# Mutating a nanobody against a putative pterin-4-alpha-carbinolamine dehydratase

The target was a putative pterin-4-alpha-carbinolamine dehydratase, or possibly one domain of it.

Target sequence: MDFTQKKCVSCEAGGDPLPDSEVQKNLASIPNWELDGKMIHREFEFQDFKDAMIFVNKVADLAESEGHHPDITIHWNKVRLDLWTHSMNGLSENDFIIASKIGKI

Starting nanobody: QVQLVESGGGSVQPGESLRLSCQASGRAVSRLSVAWYRQAPGKQRELVARIFNRGLKVYGDSAWGRFTISRDNTRNTVYLQMTSLNVEDTAVYYCNGRVRRSKYSFGLEEYWGRGTQVTVSS

Co-folded model of the target and the binder:
Amino acid sequence: MDFTQKKCVSCEAGGDPLPDSEVQKNLASIPNWELDGKMIHREFEFQDFKDAMIFVNKVADLAESEGHHPDITIHWNKVRLDLWTHSMNGLSENDFIIASKIGKI
Amino acid sequence: QVQLVESGGGSVQPGESLRLSCQASGRAVSRLSVAWYRQAPGKQRELVARIFNRGLKVYGDSAWGRFTISRDNTRNTVYLQMTSLNVEDTAVYYCNGRVRRSKYSFGLEEYWGRGTQVTVSS
């Protein structure tokens, strides 16, 4: 599945997170992301703080346009992104959509 | 600190199978994200397979359909079962482990084994 062609949908009503079989299938599309507990995450390293912040702002623009947002942690030239769907207490298709589009930034 | 020790490499003929083992110490393998990588001469190291601490798996393009990663928590060991081997599978195979640092440190801690040679030749 090419998630970069999909658009996030609202998960405000909640529901069940993706089952493990779907998570495993979807992880094949984002091999640079780590699975840990009920979230996926990825770290990025840049030349300096300015470059890290440029990336963070591009992530912010993407997240706003899709209505689905990662947790963002910034340490100088390093950025960690954590994705999960709180209303579903786990992973949703949105998390994989955002992760895939982040990989195109 | 985590130590990873590979074993099970060797020389085989095309079409044969091998099982690689990665024994971990210092932390339970169930709390690690463990992967096999390989590096052929003159090539970049590439992901072969990863098993996440939750037990889910991902396979690299070269391994898909032929190799299986598995974990034995009682032996604290991750295995790579390789079948239908061909000459292109000749490489040093490395065990890699990742664990999230404590909440007071940024990033994933990454550990590498010393590697085990796999040679496929007729």

The site spanned the target's helical residues from D20 to A28, the P31 to W33 loop, and a strand surface including E34, L35, D36, H41, E43, T73, H75, K78 and R80. Both chains are numbered sequentially, with no antibody scheme.

All structures and binding effects were computed, not measured. Each mutant was made from the best nanobody so far, the template, and compared with it. The first template had no reliably modelled position on the target.

## Mutant 1: R50S and L108V

R50S with L108V was expected to weaken the complex. The pair removed a positive charge from CDR2 and shortened a hydrophobic side chain in CDR3. Neither nanobody could be placed with confidence, so contacts offered no explanation.

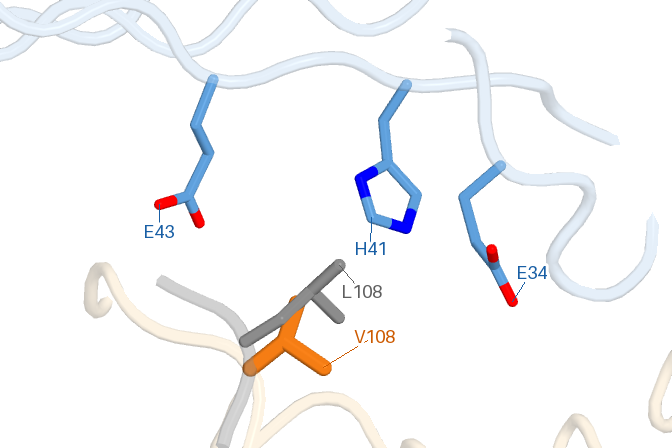
L108V with target E34, H41 and E43, showing the old side chain in gray, the new in orange and target residues in blue. The close-ups each come from a single predicted structure, whose polar contacts are dashed; the text counts only contacts that most of the models share.

## Mutant 2: F52V and F106Q

For F52V with F106Q, the prediction was weaker binding than the template's. CDR2 and CDR3 each lost an aromatic ring, and the binding position stayed uncertain.

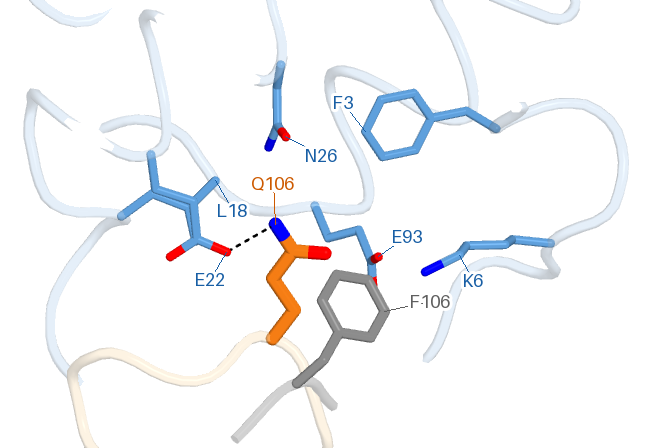
F106Q with target F3, K6, L18 and E22, the old binder laid onto the new pose.

## Mutant 3: R54S, L56I and G107E

With R54S, L56I and G107E applied, modelled binding was reduced. CDR2 lost a positive charge and gained a beta-branched residue, while an acid replaced a flexible CDR3 glycine. No dependable interface emerged.

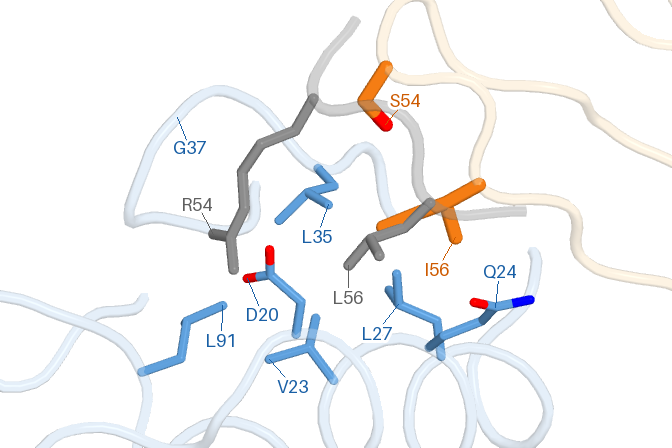
L56I and R54S with target D20, Q24, L27 and L35.

## Mutant 4: R50Y, F52L and R100K

The R50Y, F52L and R100K mutant was predicted to bind worse. CDR2 gained a ring at one position and lost one at another, while CDR3 kept its charge. The placement remained too doubtful to interpret.

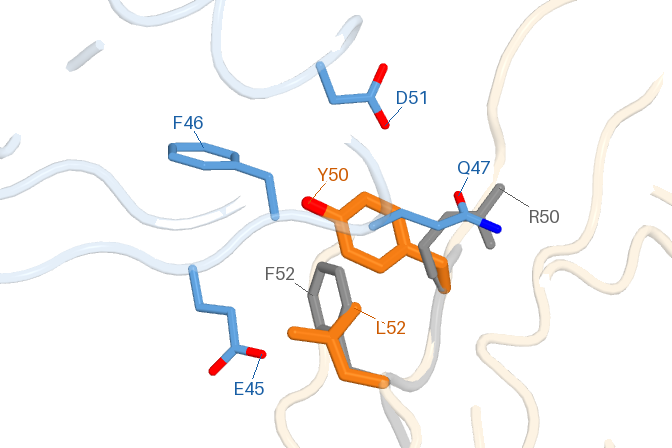
F52L and R50Y with target E45, F46, Q47 and D51, the old binder laid onto the new pose.

## Mutant 5: F106E and L108V

F106E with L108V was expected to loosen the complex. Both took hydrophobic surface from CDR3, although there were no trustworthy contacts to connect this with the loss.

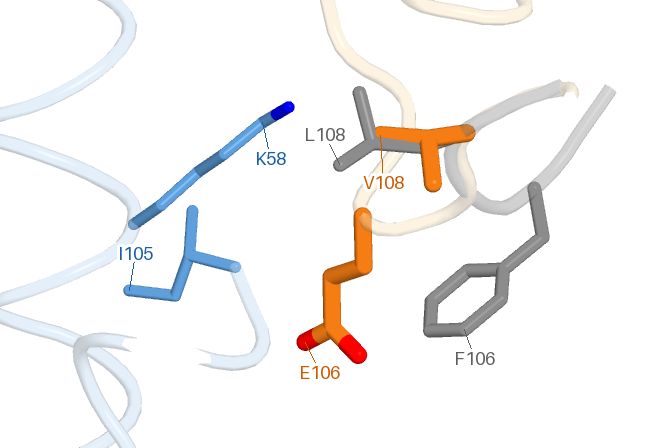
F106E and L108V with target K58 and I105, the old binder laid onto the new pose.

## Mutant 6: N53S and R54N

For N53S with R54N, computed binding fell below the template's. Two neutral polar residues now sat together in CDR2, and the nanobody still had no settled orientation.

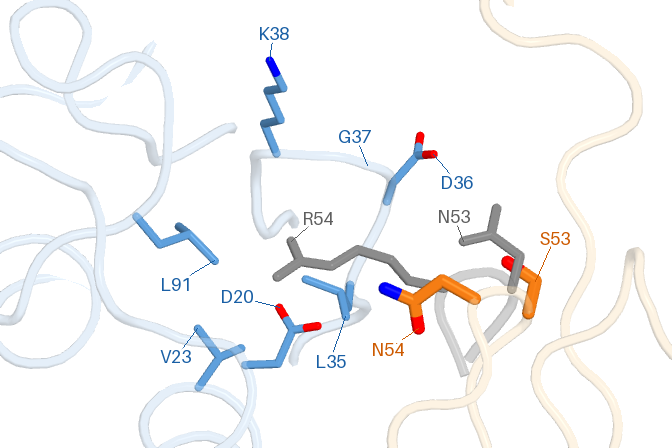
R54N and N53S with target D20, L35, D36 and K38.

## Mutant 7: S33K, L56T and R100H

With S33K, L56T and R100H in place, predicted binding declined. CDR1 gained a positive charge, CDR2 became more polar, and CDR3 traded arginine for a mostly neutral histidine. The interface stayed undefined, and the starting sequence remained the template.

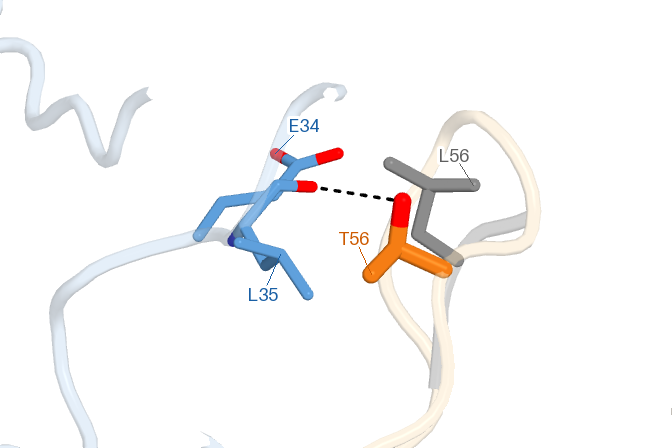
L56T with target E34 and L35, the old binder laid onto the new pose.

## Mutant 8: N53R, R54S and G107Y

The N53R, R54S and G107Y mutant was predicted to bind far better and became the template. A defined interface now appeared. In CDR2, R53 formed a salt bridge with target D36, while S54 only grazed target L35. In CDR3, where glycine had offered no side chain, Y107 lay against target E43, H75, K78 and R80 and hydrogen-bonded to that histidine.

Tyrosine suits such a surface because its ring can rest on long charged side chains while its hydroxyl remains among polar groups. The ring and the salt bridge plausibly anchored both loops, but none of the mutations was tested alone.

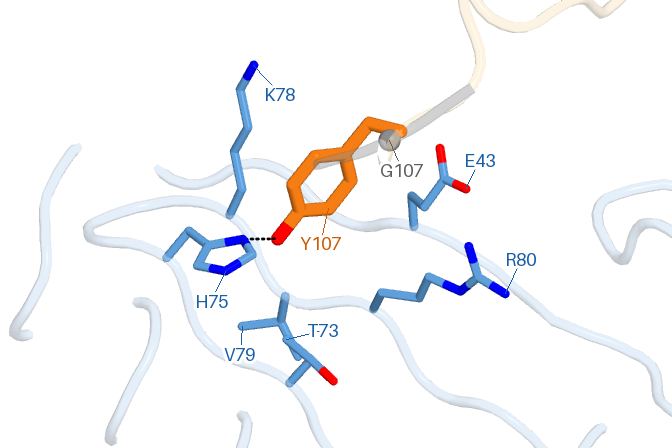
G107Y with target E43, H75, K78 and R80.

## Mutant 9: R98L and F106Q

R98L with F106Q was expected to weaken the complex greatly. In the template's CDR3, R98 made a salt bridge to target E34 and a hydrogen bond to the backbone of target P31. F106 rested on target T73, H75 and R80, with a backbone hydrogen bond to that arginine. The mutant lost its defined placement, perhaps because leucine could not replace the polar bonds, glutamine lacked the ring's broad face, or both.

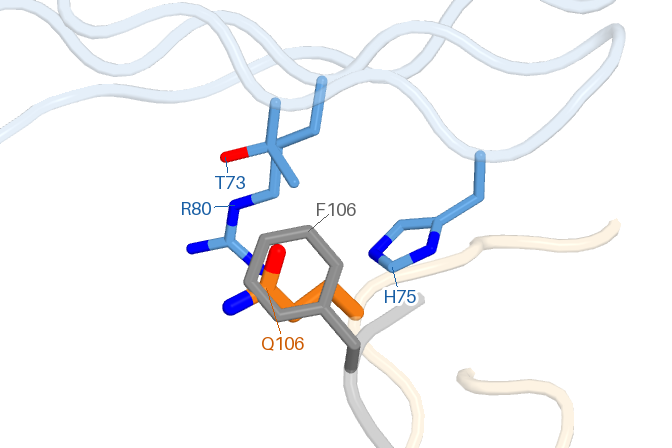
F106Q with target T73, H75 and R80.

## Mutant 10: S33G and Y107N

For S33G with Y107N, the prediction was much weaker binding. Glycine removed the CDR1 hydroxyl at a position that had hydrogen-bonded to target E34. Asparagine was probably too small to cover the target patch from E43 to R80 as tyrosine had. Either change could explain why the model became uncertain again.

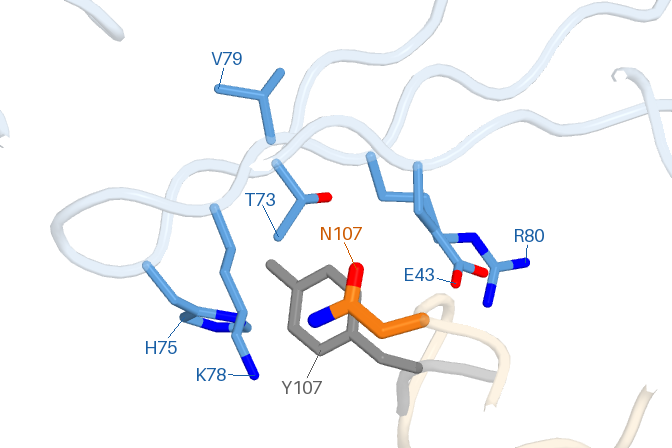
Y107N with target E43, H75, K78 and R80, the mutant laid onto the template's pose.

## Mutant 11: S33N and F106I

With S33N and F106I applied, modelled binding dropped sharply, and no reliable interface remained. Position 33 stayed polar and 106 stayed hydrophobic, which suggested that shape mattered too. Asparagine may have fitted poorly beside target E34, or branched isoleucine may have failed to lie flat against target H75 and R80.

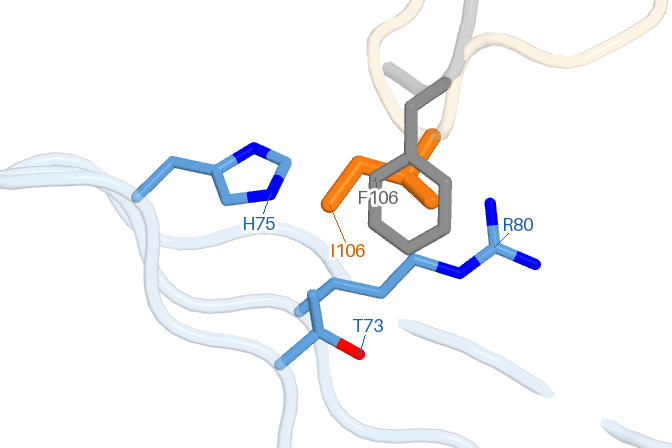
F106I with target T73, H75 and R80.

## Mutant 12: R53S, V58Y and F106M

The R53S, V58Y and F106M mutant was predicted to bind far worse. It gave up the charge that paired with target D36 and the ring at 106. It also put a bulky tyrosine where V58 of CDR2 had nestled against Q24, L27 and A28 of the target helix. Any of these could have cost it its defined orientation.

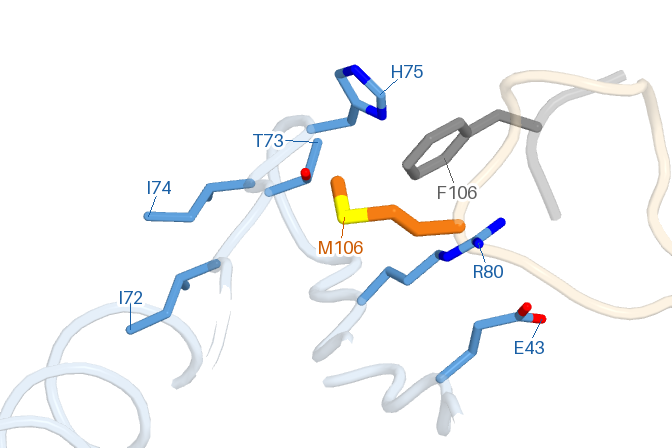
F106M with target T73, H75 and R80, the mutant laid onto the template's pose.

## Mutant 13: F52Q and L108Y

F52Q with L108Y was expected to weaken the complex severely. F52 had covered target L27, E34 and L35, and the two leucines would probably suit a polar glutamine less well. L108 had fitted against target E34, H41 and E43, with a backbone hydrogen bond to the last, and tyrosine may have crowded that spot. The mutant's own contacts were too uncertain to read.

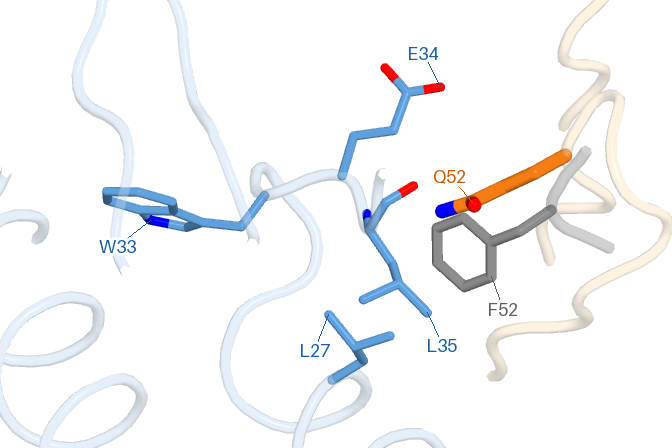
F52Q with target L27, W33, E34 and L35.

## Mutant 14: R98V, R100H and F106T

For R98V, R100H and F106T together, computed binding fell far below the template's, with no convincing placement. CDR3 lost its phenylalanine and the arginines that had formed salt bridges with target E34 and D36. R100 had also sat near the like charge of target R80, but any relief of that repulsion was apparently outweighed.

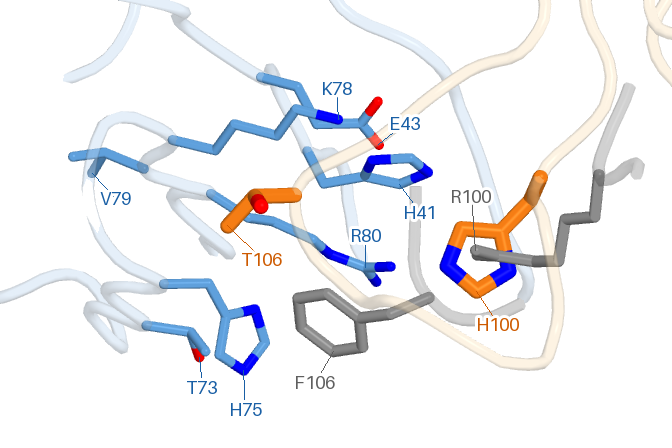
F106T and R100H with target H41, T73, H75 and R80, the mutant laid onto the template's pose.

## Mutant 15: L32M and V58I

With L32M and V58I in place, predicted binding improved, and both were carried forward. I58 met the same target residues as valine had, Q24, L27 and A28, so its extra carbon may have filled the space against the helix more snugly. Position 32 in CDR1 made no lasting target contact before or after, although an indirect effect could not be excluded.

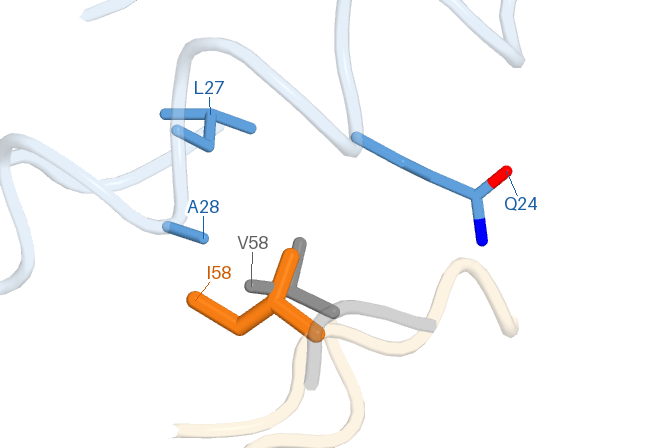
V58I with target Q24, L27 and A28.

## Mutant 16: S54L and I58L

The S54L and I58L mutant was predicted to bind much worse and could no longer be positioned reliably. S54 had only brushed target L35, and leucine added hydrophobic bulk at that edge. At 58, valine and isoleucine had both fitted the target helix, whereas leucine and tyrosine appeared only in losing mutants. That hinted at a preference for beta-branching, though other mutations always came along.

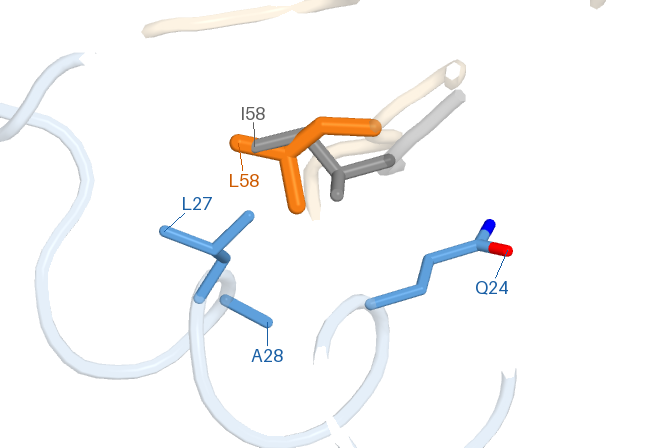
I58L with target Q24, L27 and A28.

## Mutant 17: L56M and K57P

L56M with K57P was expected to strengthen the complex, and this mutant became the template. M56 lay on target D20, Q24 and L35, as leucine had, and P57 kept lysine's backbone hydrogen bond to target Q24. The unchanged partners did not explain the gain. Flexible methionine may have settled more closely, or proline may have stiffened CDR2 in a useful conformation.

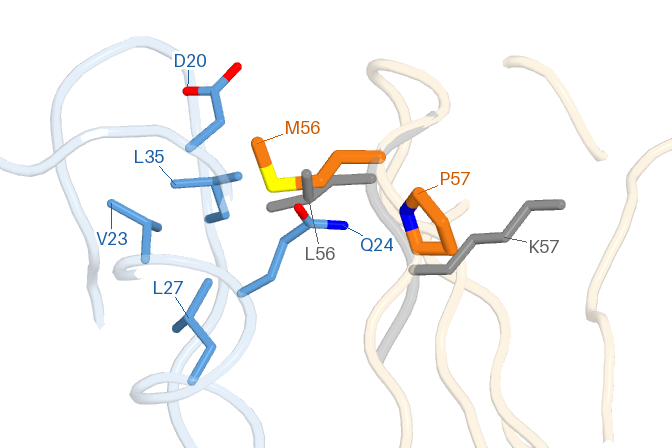
L56M and K57P with target D20, Q24, L27 and L35.

## Mutant 18: R98K and Y107R

For R98K with Y107R, the prediction was far weaker binding than the template's. K98 kept the salt bridge to target E34 and leaned against it, but lost arginine's hydrogen bond to target P31 and its contact with target N32. R107 gave up tyrosine's packing and its hydrogen bonds to target H75 and the target K78 backbone, and brought a probably repulsive charge near that lysine.

Elsewhere, framework L47 lost contact with target P31, and L108 stopped packing against target E43. A new salt bridge from R50 to target E34 and a contact from M56 to target V23 apparently did not compensate.

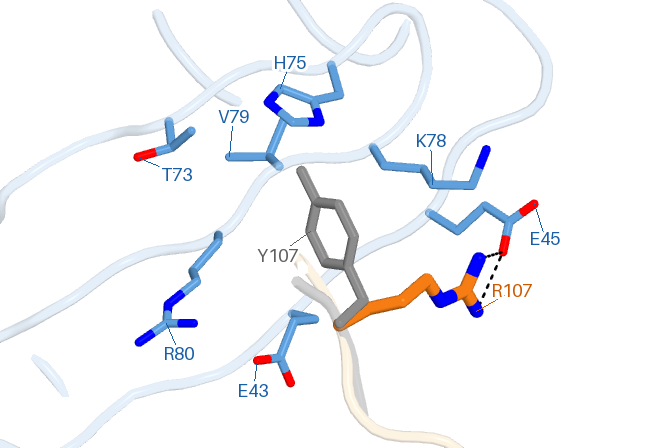
Y107R with target E43, H75, K78 and R80.

## The best design and what the target wants

Mutant 17 was the best overall, predicted to bind far better than the start, with a confidently modelled interface. It carried L32M, N53R, R54S, L56M, K57P, V58I and G107Y.

Final nanobody: QVQLVESGGGSVQPGESLRLSCQASGRAVSRMSVAWYRQAPGKQRELVARIFRSGMPIYGDSAWGRFTISRDNTRNTVYLQMTSLNVEDTAVYYCNGRVRRSKYSFYLEEYWGRGTQVTVSS

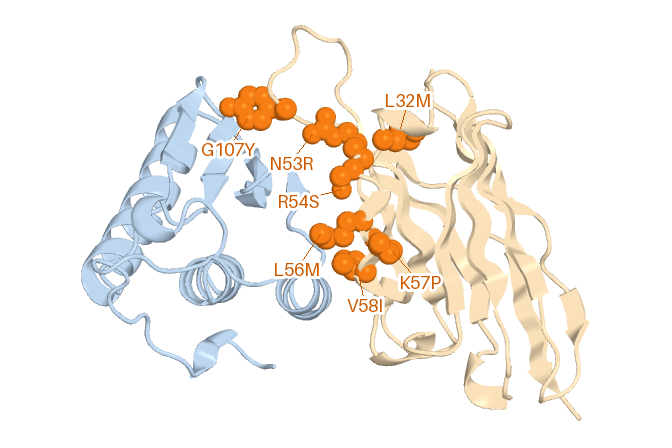
The whole final complex, with the target pale blue, the binder pale orange and side chains that differ from the start as orange spheres.

On the target's strands, the predictions favored aromatic rings at binder positions 106 and 107 over target H75 and R80, followed by leucine at 108. Around the helix and target L35, they favored a largely hydrophobic CDR2, with phenylalanine at 52, methionine at 56, proline at 57 and beta-branched isoleucine at 58. The target's acids were best met by arginine at 53 for D36, and by arginine at 98 and a small serine at 33 for E34.

The predictions went against mutants that removed those rings or arginines, added bulk at 54 or 108, put leucine or tyrosine at 58, or placed a positive charge beside target K78. Every mutant combined several changes, so each preference at a single position remains an inference.